# Editing a minibinder against a Saccharopolyspora DUF600 family protein

Target sequence: MTAPLQLSPEQQNELLSDLTLRLVEALPEQGWTKLVLEYRHVGKHIQTSVGLITENNEIQHWDPPAYIWRYFQTLRHGMYTEGQGTWFSIQFTVDQPDTYRVQYNYEVEPKWGTPSAEEFQVDLERYPRTDEHMPAWFREKIS

Starting binder, 63 residues: QETVETVTVDGEEFTQYSSPIPPEDVIPNNPDFDTNEVMKFSPKVRALYRRRRGLPPDEDALQ

Predicted starting complex, target first:
């Protein structure tokens, strides 16, 4: 029986900094002010969104290298806390010239379409939650 | 613009949907997320950023 691998705060920050490195490497050299990535996950259902904000304040789509989404899978798994589940969605933002921002959602149902009841059951089996840590909307998905 | 693909990680299959970012999600203080935590680029990331923009190396990055 193997204990779950949890990421320390330092390891989480290292992972996010490495993700930022890969994004900066792939992003256009100029013409943008902000990159926004959203990643929403339950069970085997993943929903992503990307917005690249231009210098004219227009939102463009941009296709990051496919491997960058795995950073969020690793982070989601490594942030599981026994009996408390893990987050449902993350917003990751890169702001020129020198900052990034990460925001986690543990409580509100994400804009992920309509995952099947099975996805929520799978997620609960992997990342168990006590009743105290189960949002009402989540409970409705599995009943 | 919306796409669907199967992603395999360590032998497990996931269904990944890609869609346009909602404009309301680009606003500051989005209430669906916890308090913002802003981080500075590490020296390594900053050096790459400057190199790609044709800027001179940061003096701190040379240390």
């Amino acid at each position: 029986m193997t204990a779950p691998l949890q990421l320390s705060p330092e390891q989480q920050n290292e992972l996010l900094s490495d993700l930022t490195l890969r994004l900066v490497e792939a992003l256009p050299e100029q013409g943008w002010t902000k990159l926004v990535l959203e990643y929403r996950h339950v069970g085997k259902h993943i929903q992503t969104s990307v917005g690249l904000i231009t210098e004219n304040n227009e939102i463009q789509h941009w296709d990051p290298p496919a491997y960058i989404w795995r950073y969020f899978q690793t982070l989601r798994h490594g942030m599981y806390t026994e009996g408390q589940g893990t987050w449902f969605s993350i917003q990751f933002t890169v702001d020129q010239p020198d900052t990034y921002r990460v925001q986690y959602n543990y409580e509100v149902e994400p804009k992920w379409g309509t995952p099947s009841a099975e996805e929520f059951q799978v997620d609960l089996e992997r990342y168990p939650r006590t009743d105290e840590h189960m949002p009402a909307w989540f409970r409705e998905k599995i009943s | 613009q919306e796409t669907v693909e199967t992603v395999t990680v360590d032998g497990e299959e996931f269904t990944q949907y890609s869609s346009p970012i909602p404009p309301e999600d680009v606003i500051p203080n989005n209430p669906d997320f916890d308090t913002n935590e802003v981080m500075k680029f590490s020296p390594k990331v900053r050096a790459l950023y400057r190199r790609r923009r044709g800027l001179p190396p940061d003096e701190d990055a040379l240390q």

The site spanned two exposed strand edges of the target and a neighbouring helix. The binder's second strand paired with target Lys44 to Thr48, and its third with target Tyr100. The long loop between them crossed the target's sheet, while the binder's helix lay against target Leu21, Val24 and Glu25. All structures and binding effects here were computed, not measured.

## E24L + R46V

With E24L + R46V, computed binding went down from the starting design. Binder loop residue 24 traded a salt bridge to target Lys111 for nonpolar contact with target Ile53 and Ile59, and helix residue 46 lost its marginal contact with target Asp98. The new packing apparently did not repay the removal of the charged side chains. Neither edit was kept.

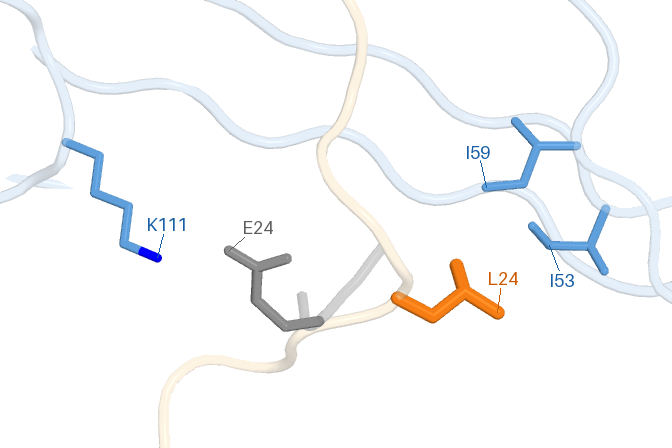
E24L beside target Ile53, Ile59 and Lys111, with the old side chain gray, the new one orange and target residues blue. Here and below, any dashes link polar atoms that lie close in one sampled model; some don't hold up in repeat predictions, and the text doesn't count them.

## D10E + F41K

D10E + F41K left computed binding about level and was not adopted. Binder loop residue 10 lost its salt bridge to target Arg70. Just after the third strand, binder Phe41 had nestled among target Thr20, Val24, Val94, Asp98 and Thr99. Lysine instead formed a salt bridge with Asp98 and a hydrogen bond with Thr99, which may have offset the lost packing.

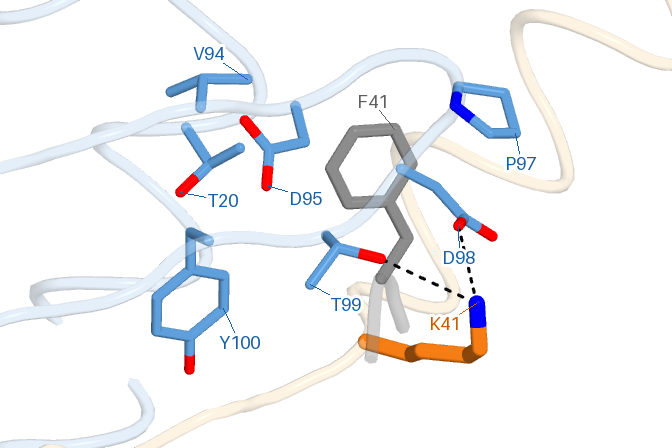
F41K with target Thr20, Val94, Asp98 and Thr99.

## E12T + R52M

The E12T + R52M mutant was expected to be a much weaker binder and was dropped. Binder Glu12, on the second strand, had formed a salt bridge with target Arg126, and helix residue Arg52 had hydrogen-bonded to the backbone of target Val24, Glu25 and Leu27. Threonine lacks the charge and methionine the donors, a plausible explanation, although the mutant could not be placed reliably on the target.

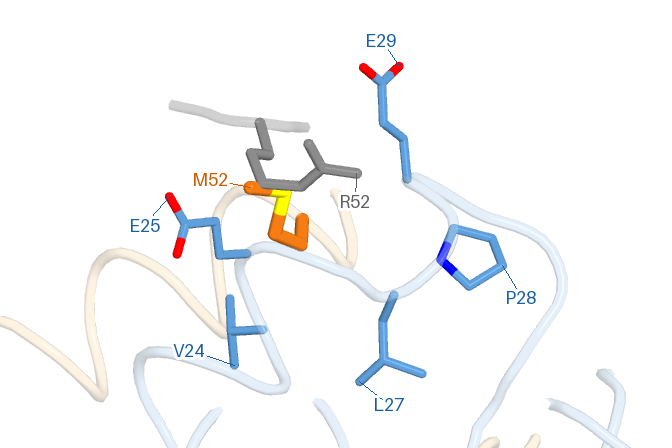
R52M overlaid on the earlier design's pose, near target Val24, Glu25 and Leu27.

## E13W + D32E

Computed binding fell steeply with E13W + D32E, so the start remained the running best. Binder Glu13, on the second strand, had only grazed target Lys44, and loop residue Asp32 had only brushed target Asn105, Val108 and Lys111. No dependable bound arrangement emerged, and these slight contacts do not explain the loss.

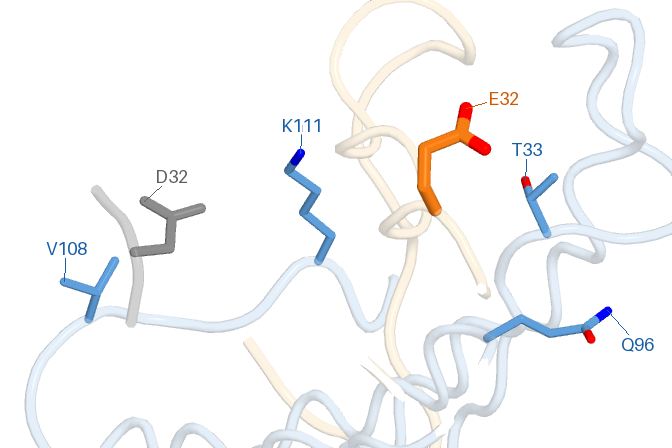
D32E with target Val108 and Lys111.

## Y17Q + F41M

Y17Q + F41M lowered computed binding and was discarded. Binder Gln17 preserved the second strand's backbone pairing but lost tyrosine's packing against target Gln47. Binder Met41 lay toward target Ser17 and Leu21, giving up Val24, Val94 and the backbone bond to Asp98. Either missing ring could have mattered, and methionine offered no compensating salt bridge.

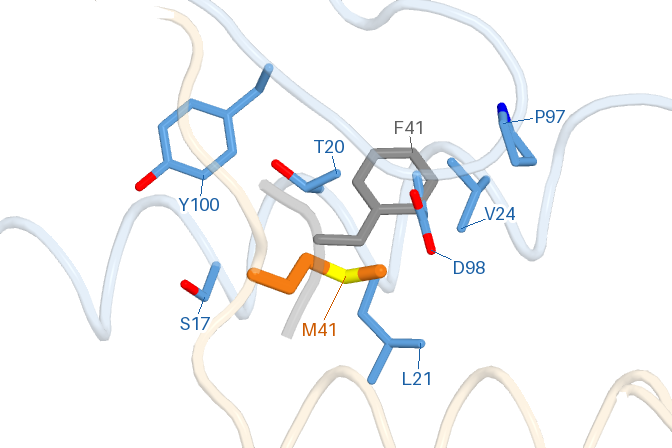
F41M with target Ser17, Thr20, Leu21 and Asp98.

## F14Y + Q16H

Computed binding went up with F14Y + Q16H, which became the running best. On the binder's second strand, Tyr14 still rested against target His41, Lys44 and Ile46, losing Gln73 but adding a hydrogen bond to Arg126. Binder His16 retained glutamine's contacts with target Ile46, Thr48 and Trp69 and gained a hydrogen bond to Thr48. Adding polar bonds while retaining most packing probably helped, though neither edit was tested alone. Elsewhere, binder Thr35 gained backbone pairing with target Tyr104.

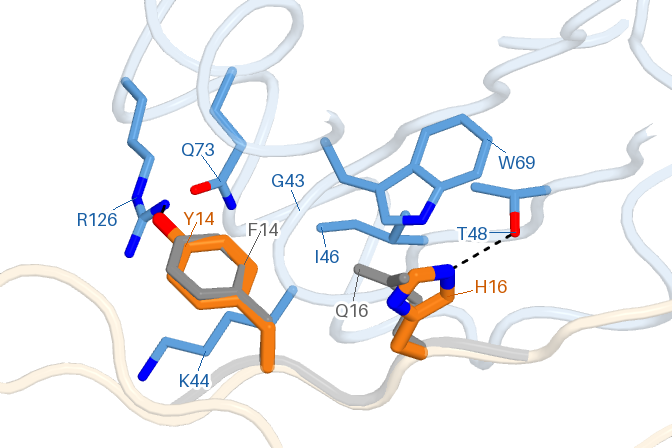
F14Y + Q16H with target Ile46, Thr48, Trp69 and Arg126.

## Y14D + T35D

Y14D + T35D was expected to give a far weaker binder than the new running best and was rejected. Aspartate removed the binder ring that had covered target His41, Lys44 and Ile46, and loop residue 35 acquired a charge where it had bonded to target Tyr104's backbone. Either change might have been disruptive, but the mutant's placement was too uncertain to show new contacts.

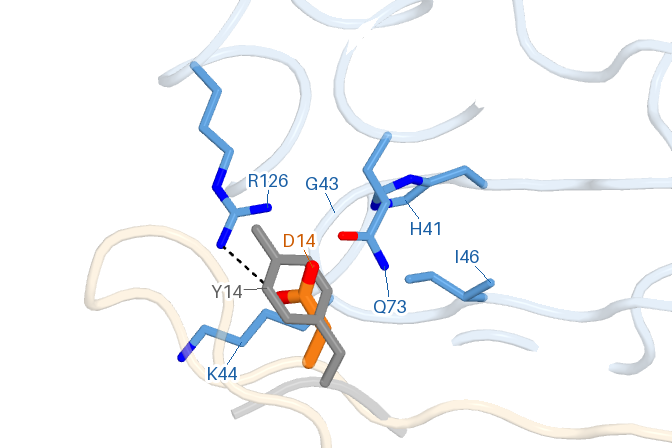
Y14D with target His41, Lys44, Ile46 and Arg126.

## M39F + K40R

M39F + K40R raised computed binding, and both third-strand edits joined the running best. Binder Phe39 kept methionine's packing and backbone pairing with target Tyr100 while also reaching Asn13 and Val102. Binder Arg40 reproduced lysine's contacts, including the salt bridge to target Asp98. The ring's broader coverage seems the likelier contributor, but its effect was not isolated.

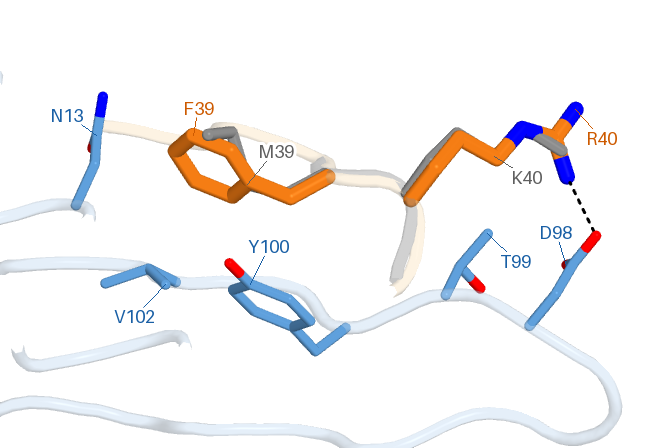
M39F + K40R with target Asn13, Asp98, Tyr100 and Val102.

## I21M + E37D

Computed binding hardly moved with I21M + E37D, and the running best stood. In the binder's long loop, Met21 covered the same patch as isoleucine, target Val36 and Ser49 to Gly51, and added Leu37. Binder residue 37 paired with target Val102 through its backbone, which may be why a shorter side chain was tolerated.

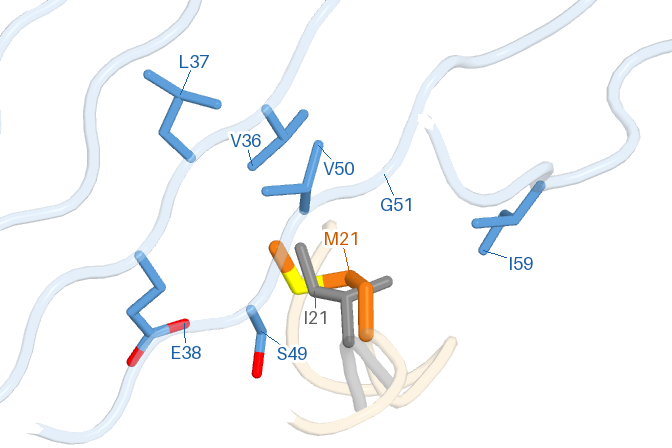
I21M with target Val36, Leu37, Ser49 and Val50.

## Y14F + F41D

Y14F + F41D sent computed binding sharply down and was not kept. Binder residue 14 retained its ring packing but lost the hydrogen bond to target Arg126. Binder Asp41 gave up phenylalanine's extensive packing and put a negative charge near target Asp98. Repulsion on top of lost packing could explain the contrast with lysine there, although the reversion at 14 may have contributed.

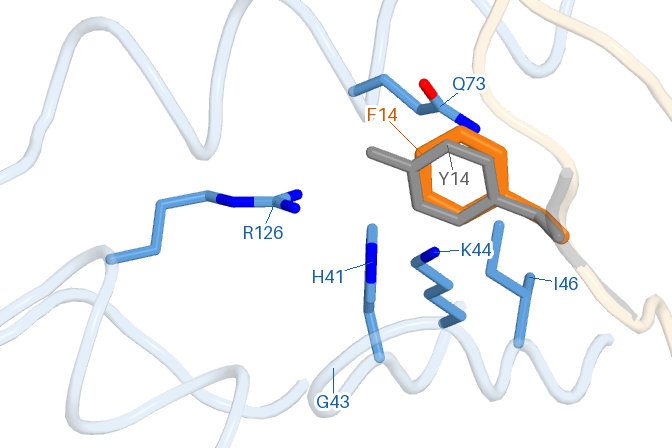
Y14F with target His41, Ile46, Gln73 and Arg126.

## S18Q + F41S

A much weaker binder was also expected from S18Q + F41S, which was set aside. Binder residue 18, on the second strand, made only glancing contact before and after. Binder Ser41 hydrogen-bonded to target Asp98 but no longer filled the space among Thr20, Val24, Val94 and Tyr100, the more probable source of the loss.

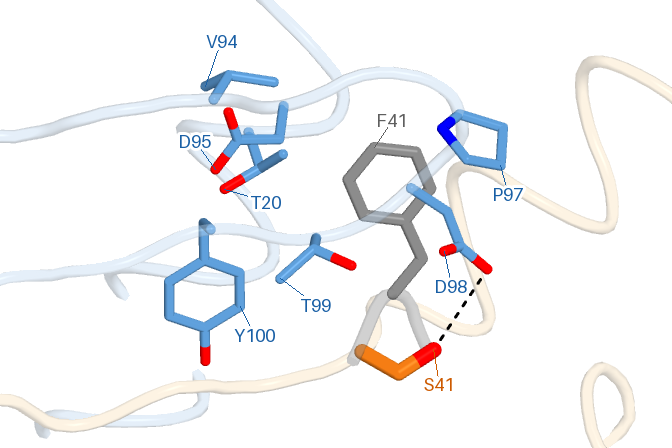
F41S with target Thr20, Val94, Asp98 and Tyr100.

## V45M + Y49M

With V45M + Y49M, computed binding declined, and neither helix edit was retained. Binder Met45 added target Thr20 to valine's contact with Leu21. Binder Met49 still touched target Val24 but lost tyrosine's packing against Gln96 and Pro97 and its hydrogen bond to Gln96. That partly polar patch seems to suit a ring bearing a hydroxyl.

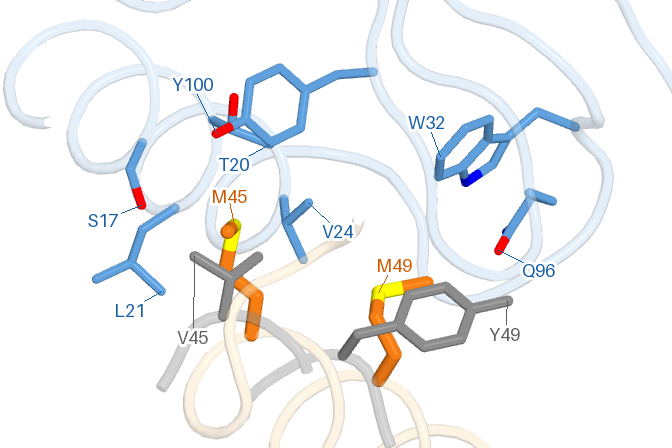
V45M + Y49M with target Thr20, Leu21, Val24 and Gln96.

## V26I + V45P

The V26I + V45P mutant was expected to be a weaker binder and went no further. Binder loop residue 26 still met target Val36, Ile53 and Ile59, and binder Pro45 touched target Thr20 as well as Leu21. These contacts do not explain the decline. Proline, lacking a backbone amide hydrogen, may have unsettled the binder's helix.

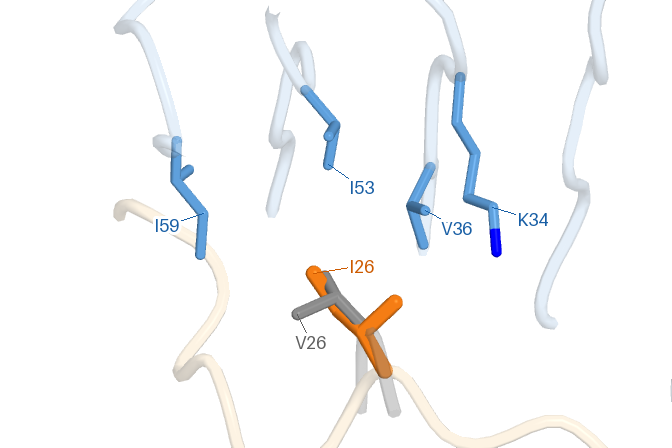
V26I with target Val36, Ile53 and Ile59.

## R40K + R52K

R40K + R52K made little difference to computed binding, so both arginines stayed. Binder Lys40 maintained the salt bridge to target Asp98. Binder Lys52, like arginine, hydrogen-bonded to the target backbone at Val24 and Leu27, and also did so at Glu25. Carbonyls exposed at a helix end generally welcome positive donors, consistent with the steep loss in the mutant carrying methionine here.

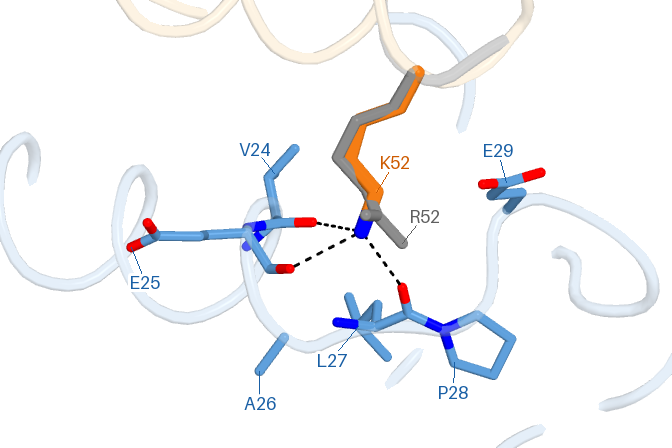
R52K with target Val24, Glu25 and Leu27.

## S19T + V45T

Computed binding held roughly steady with S19T + V45T, which was not carried forward. On the binder's second strand, Thr19 kept serine's bonds to target Thr48 and Ser49, while packing replaced the hydrogen bond to Gln47. Binder Thr45 stayed on target Leu21 and added Thr20 and Val24. Threonine shares serine's hydroxyl and valine's shape, which probably eased both swaps.

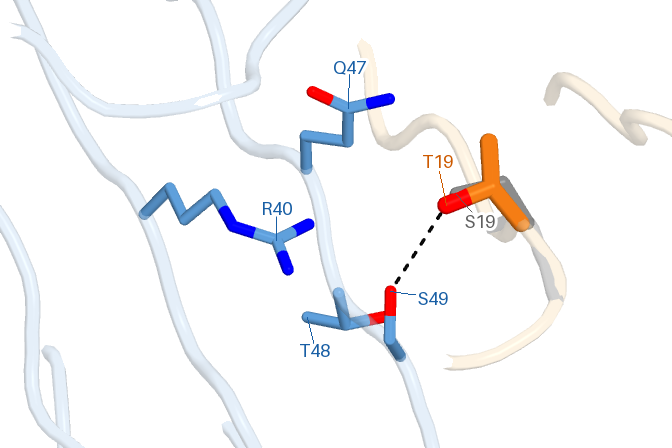
S19T with target Gln47, Thr48 and Ser49.

## T35L + F39V

T35L + F39V brought a large drop in computed binding and was rejected. Binder Leu35 lost threonine's hydrogen bonds to target Tyr104, and nearby binder Phe33 lost part of its packing. Binder Val39 still paired with target Tyr100 but no longer reached Asn13 or Val102. A loosened loop and a smaller strand side chain may both have contributed.

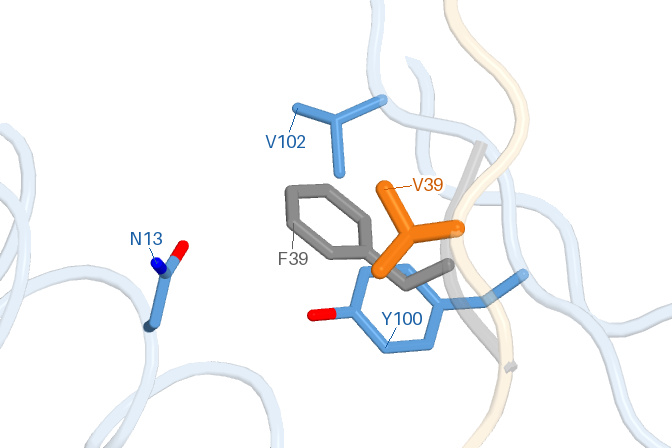
F39V with target Asn13, Tyr100 and Val102.

## F14Y + Q16H + M39F + K40R

The best design overall carried these four edits and was expected to be a much stronger binder than the start, with a confidently predicted interface.

Final sequence: QETVETVTVDGEEYTHYSSPIPPEDVIPNNPDFDTNEVFRFSPKVRALYRRRRGLPPDEDALQ

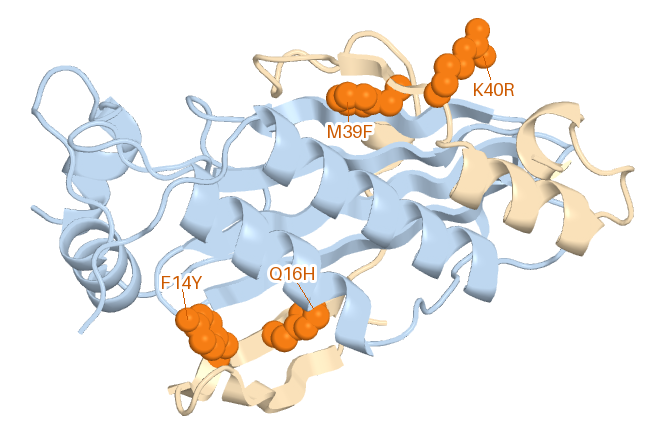
The final complex, with the target pale blue, the binder pale orange and the side chains of F14Y + Q16H + M39F + K40R as orange spheres.

Because edits came in pairs, preferences at single positions remain inferences. The predictions favored backbone pairing along both target strand edges, reinforced by rings: binder Tyr14 and His16, which packed and hydrogen-bonded, and Phe39 beside target Tyr100 and Val102. They also favored threonine at binder position 35, tyrosine at 49, and a positive donor, arginine or lysine, at 52. Either positive residue served at 40. Binder position 41 suited phenylalanine, with lysine the only replacement seen without a loss.

Conservative swaps at binder positions 19, 21 and 37 appeared neutral, as did threonine at 45. The predictions argued against aspartate at 14, aspartate or leucine at 35, valine at 39, aspartate, serine or methionine at 41, and proline at 45. Even lightly engaged binder positions such as 13 and 32 could not be assumed free to change.